# Editing a minibinder against a Streptomyces SCP domain-containing protein

Target, an SCP domain-containing protein from Streptomyces: MQVDPNELLKLENDARAKAGCNTPLAIDSKVQAAAQKLADDNVGVSHTGSDGSSVQDRLNAAGATYTASAENVSQGTDAAQGHFDRWMNSTGVHKANILNCSYSKTGIAVNGDRVVQVFTN

Starting design, a 65-residue minibinder: DLIEEALRYFERGAEGAEAWLNRLAEEEARSQGGSSDDLAKVTFKDLEAARLYIENFIRIVRAQQ

The site had two parts. The binder's strand and flanking loops, Asp37 to Lys45, paired backbone to backbone with the target's Thr67 to Gln75. Alongside, the binder's second and third helices covered a largely helical stretch of the target, Ser90 to Tyr103. All structures and binding changes described here were computed rather than measured.

## K41H/K45V/A49W

Against the starting design, K41H/K45V/A49W was predicted to be far worse. Binder Lys41 and Lys45 had made backbone hydrogen bonds with target Glu71 and Thr67, while binder Ala49 lay against target Thr67 and Ala68. The variant could not be placed reliably. Tryptophan may have been too large for alanine's space, but no edit was tested alone.

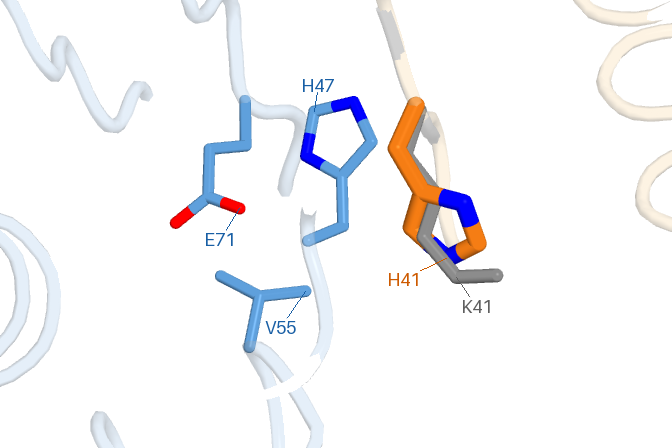
K41H near target His47, Val55 and Glu71, with the old side chain gray, the new one orange and target residues blue. These views use one predicted model apiece and draw its polar contacts as dashes; some don't hold up in repeat predictions, and the text doesn't count them.

## L39G

Once L39G was in the sequence, predicted affinity was about unchanged, and the starting design remained the running best. In the binder's strand, glycine gave up leucine's packing against target Val45 and His47 but kept backbone hydrogen bonds to target Val73 and His94. The backbone apparently mattered more here than the side chain.

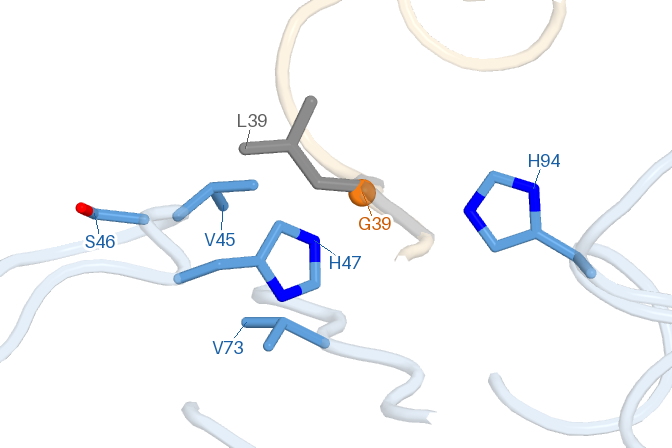
L39G with target Val45, Ser46, His47, Val73 and His94.

## A25D/T43H/Y53M

A25D/T43H/Y53M was predicted to impair binding severely. Binder Ala25 had touched target Val93, binder Thr43 had hydrogen-bonded to target Ser69, and binder Tyr53 had nestled among target Ala96, Asn100 and Tyr103 while bonding to Asn97. No dependable binding arrangement emerged. Placing a charge beside valine, crowding the strand or removing the aromatic ring could each have contributed.

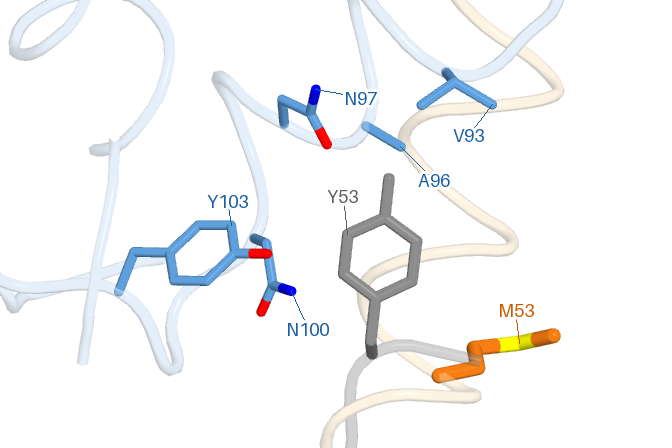
Y53M, overlaid on the earlier design's pose, with target Val93, Ala96, Asn97, Asn100 and Tyr103.

## D46T

Compared with the running best, D46T was computed to be better, and it was carried forward. This binder loop residue rested against target Thr67 before and after. Elsewhere, binder Asn56 gained a hydrogen bond to the backbone of target Ala96, while some other contacts lapsed. A neutral, branched side chain may suit the loop, though the contacts offered no clear explanation.

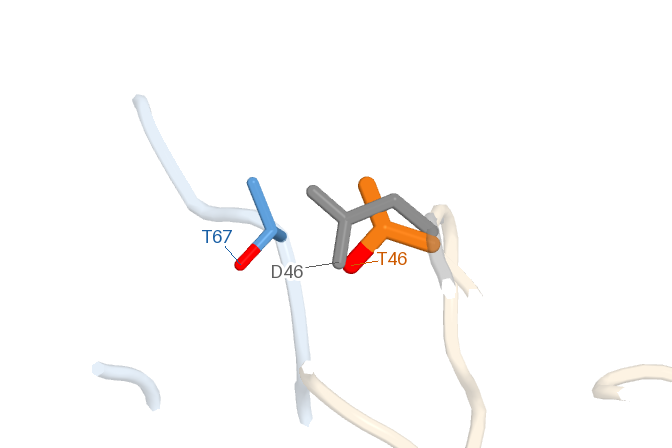
D46T beside target Thr67.

## V42Y

With V42Y in the sequence, predicted affinity was lower. Val42, in the binder's strand, had only grazed the target. Tyrosine pressed against target Ala70, Val93 and Asn97, hydrogen-bonding to Asn97 and the Val93 backbone. However, binder Tyr53 lost its packing on target Ala96, and binder Asn56 its bond to that residue. The ring may have won its contacts at the neighboring helix's expense.

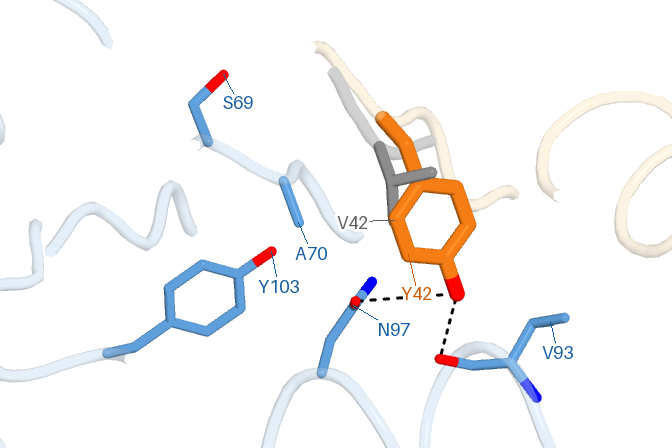
V42Y with target Ser69, Ala70, Val93, Asn97 and Tyr103.

## D38S/L47R

D38S/L47R was predicted to improve binding greatly, and both edits joined D46T in the running best. Asp38, in the binder's strand, had formed a salt bridge with target Arg86 and hydrogen bonds to target Ser74 and Trp87. Serine lost the salt bridge but bonded to target Trp87, His94 and the Val73 backbone, suggesting that a small, neutral hydroxyl fitted well. Binder position 47, in the third helix, made no lasting target contact as leucine or arginine. Neither edit was isolated, so the gain belonged to the pair.

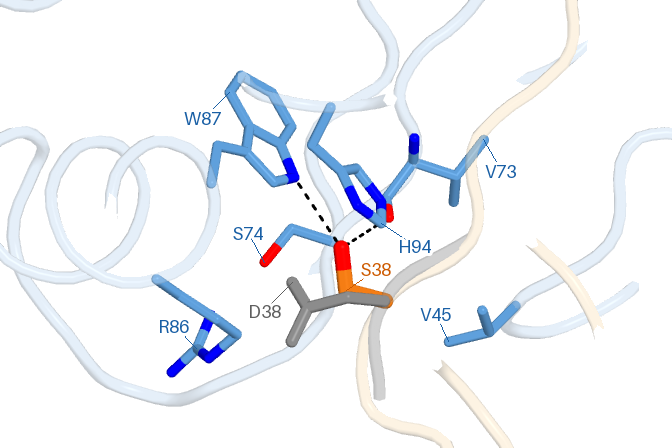
D38S with target Val45, Val73, Ser74, Arg86, Trp87 and His94.

## L2R/S35P/L52A

Relative to the running best, L2R/S35P/L52A was modelled as worse. Arg2, in the binder's first helix, made a new hydrogen bond to the backbone of target Thr91, while binder loop position 35 stayed off the interface. Shortening binder Leu52, in the third helix, removed most of its contact with target Ser102. This variant alone could not apportion the loss.

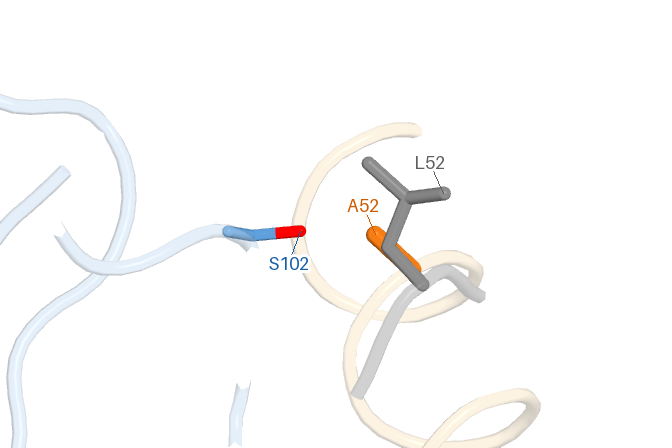
L52A beside target Ser102.

## L24V/Y53R

Once L24V/Y53R was in place, predicted affinity was much lower. Val24, in the binder's second helix, met target Val93 more fully than leucine had. Binder Arg53 still touched target Ala96 and hydrogen-bonded to Asn97 and Tyr103, but lacked tyrosine's packing against target Asn97, Asn100 and Tyr103. A flexible, charged chain plausibly made a poor substitute for a flat ring, although L24V may have contributed.

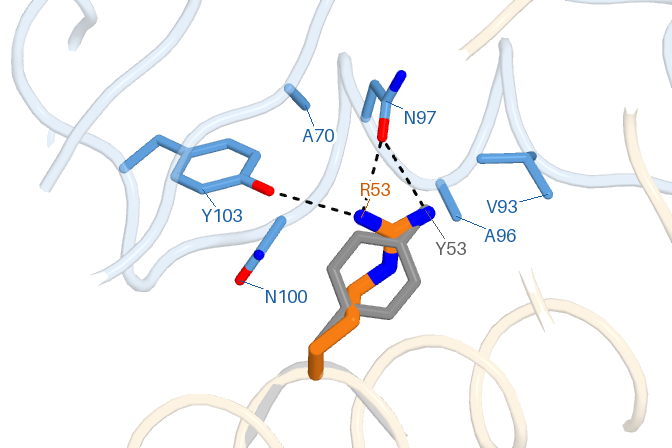
Y53R with target Ala70, Val93, Ala96, Asn97, Asn100 and Tyr103.

## A40L/N56L/I60E

A40L/N56L/I60E was predicted to weaken binding. In the binder's strand, Leu40 reached target Asn72 and Asn97 but lost alanine's backbone hydrogen bonds to target His47 and His94. In the binder's third helix, Leu56 exchanged a hydrogen bond to target Ala96 for broader packing. Binder Glu60 formed a salt bridge with target Lys95 but abandoned Ala96 and Leu99. The added contacts apparently did not repay the lost hydrogen bonds and nonpolar cover.

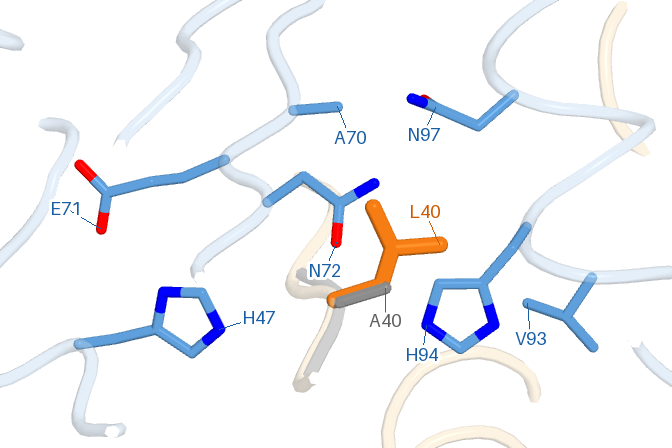
A40L with target His47, Asn72, Val93, His94 and Asn97.

## L21Y/L39V/A40L

Set against the running best, L21Y/L39V/A40L was computed to be far worse. Tyr21, in the binder's second helix, turned a glancing contact with target Val93 into packing and a hydrogen bond. Binder Val39 and Leu40 also packed more widely, but their backbones no longer bonded to target His94. Binder Ala25 left target Val93, as in the previous A40L variant, suggesting that extra bulk disturbed the fit.

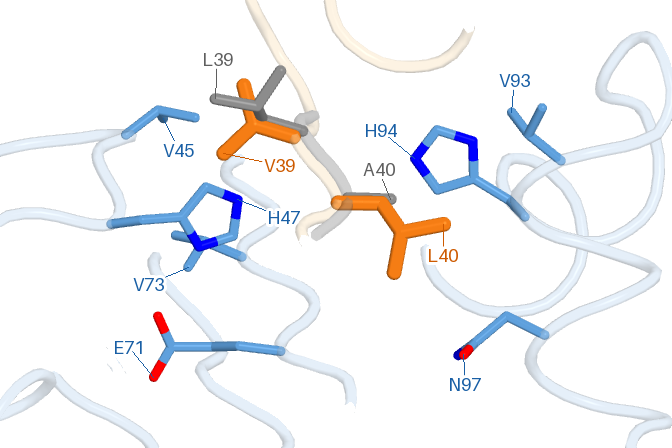
L39V/A40L with target Val45, His47, Glu71, Val73, Val93, His94 and Asn97.

## L2R

With L2R alone in the sequence, predicted affinity fell sharply. Binder Leu2 had made no persistent target contact, whereas arginine again bonded to the backbone of target Thr91. Binder Tyr53 lost its bond to the backbone of target Val93. These small changes hardly explained so large a drop; leucine may have supported the binder's own fold.

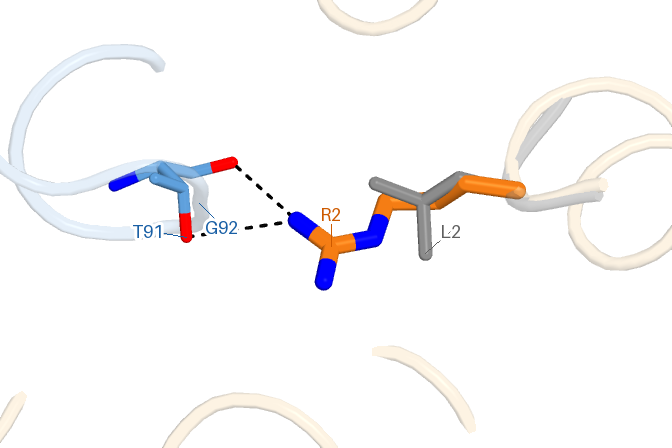
L2R with target Thr91 and Gly92.

## Q64S

Q64S was predicted to make little difference to binding and was not kept. Gln64, near the end of the binder's third helix, had only brushed target Ser90, Thr91 and Lys95, and serine made no sustained contact. There was seemingly little to lose at this edge.

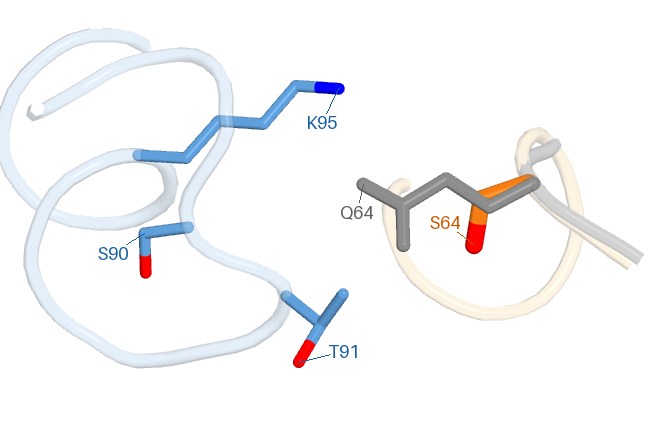
Q64S with target Ser90, Thr91 and Lys95.

## V61N

Versus the running best, V61N was predicted to be far worse. Val61, in the binder's third helix, had no regular target contact, and asparagine merely skimmed target Thr91. Binder Asn56 lost its bond to target Ala96. The contacts explained little, but asparagine is polar and a poor helix former, so it may have unsettled the helix.

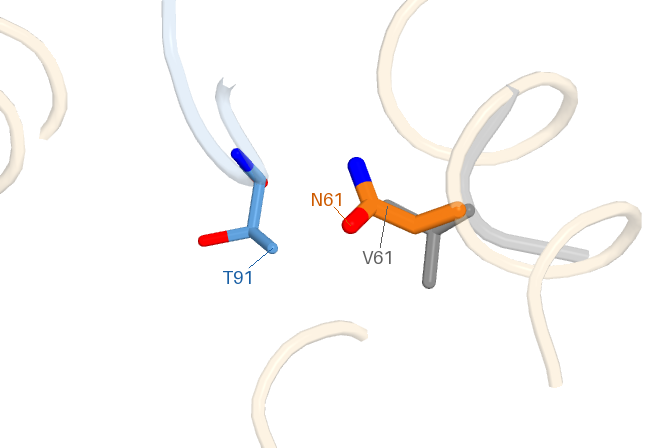
V61N beside target Thr91.

## L2R/D37P

Once L2R/D37P was introduced, predicted affinity was lower. In the loop before the binder's strand, Pro37 preserved aspartate's backbone hydrogen bond with target Gln75 and its packing against target Arg86. Binder Arg2 again reached target Thr91, while hydrogen bonds to target Val93, His94 and Ala96 lapsed. L2R, already harmful alone, was the likelier cause.

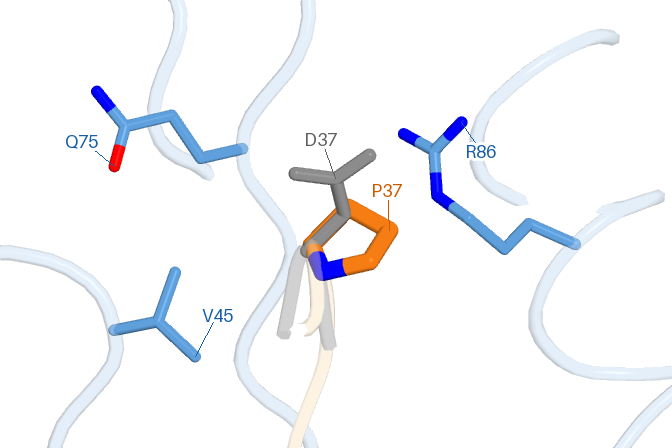
D37P with target Val45, Gln75 and Arg86.

## S38E/T46D/L52A

S38E/T46D/L52A was predicted to impair binding. Binder Glu38 restored the salt bridge with target Arg86 but lost serine's hydrogen bonds to target Val73, Trp87 and His94. Binder Asp46 and Ala52 scarcely reached target Thr67 and Ser102, respectively. The result fitted a preference for neutral residues at binder positions 38 and 46, though L52A could also have been responsible.

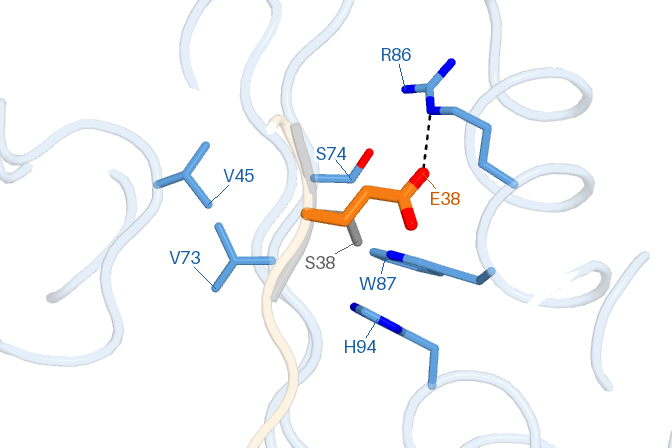
S38E with target Val45, Val73, Ser74, Arg86, Trp87 and His94.

## A17L/D37P/I60V

Against the running best, A17L/D37P/I60V was computed to be better, and all three edits were kept. Position 17, in the binder's second helix, stayed off the interface. Binder Pro37 retained the contacts with target Gln75 and Arg86, and binder Val60 covered target Lys95, Ala96 and Leu99 as isoleucine had. No new contact explained the gain. Proline may have stiffened the loop, or leucine improved internal packing, but neither was tested alone.

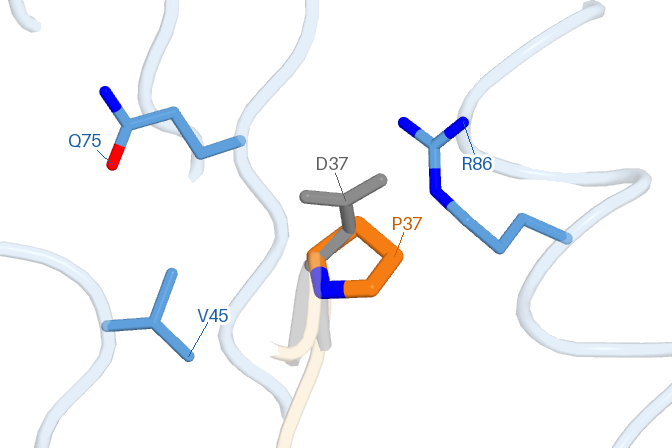
D37P beside target Val45, Gln75 and Arg86.

## A17L/D37P/D38S/D46T/L47R/I60V

The best design overall: DLIEEALRYFERGAEGLEAWLNRLAEEEARSQGGSSPSLAKVTFKTREAARLYIENFIRVVRAQQ

This design had a confidently modelled interface and was predicted to bind far better than the start. In its final model, binder Ser38 simply rested against target Ser74, so the hydrogen bonds seen earlier at that position deserve caution.

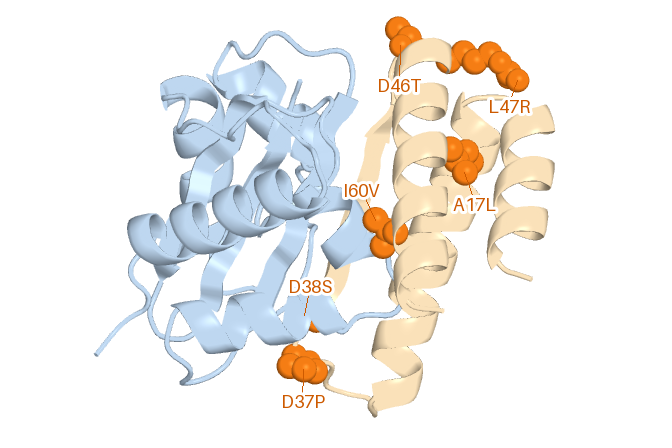
The whole final complex, with the target pale blue, the binder pale orange and side chains that differ from the start as orange spheres.

## What this target wants from a binder

The predictions favored a binder whose positions 37, 39, 41, 43 and 45 paired through the backbone with target Gln75, Val73, Glu71, Ser69 and Thr67. Along this binder segment, the best combination held proline at 37, small neutral serine at 38, alanine at 40 and threonine at 43 and 46. The side chain at 39 appeared dispensable.

On the helical side, they favored binder Ala25 against target Val93, binder Glu28 bonding to target Thr91, and binder Leu52 against target Ser102. The target's Lys95 to Tyr103 was best served by the binder's aromatic Tyr53, hydrogen-bonding Asn56 and compact, nonpolar Val60. Many of these preferences rested on combined edits or on contacts alone.

The clearest binder residues to avoid, each tested singly, were arginine at 2, tyrosine at 42 and asparagine at 61. Bulk at 40, acids at 38, 46 or 60, and replacements for Tyr53 also accompanied weaker predicted binding. Overall, the predictions favored preserving the joint fit of strand and helices over adding a salt bridge or a larger side chain.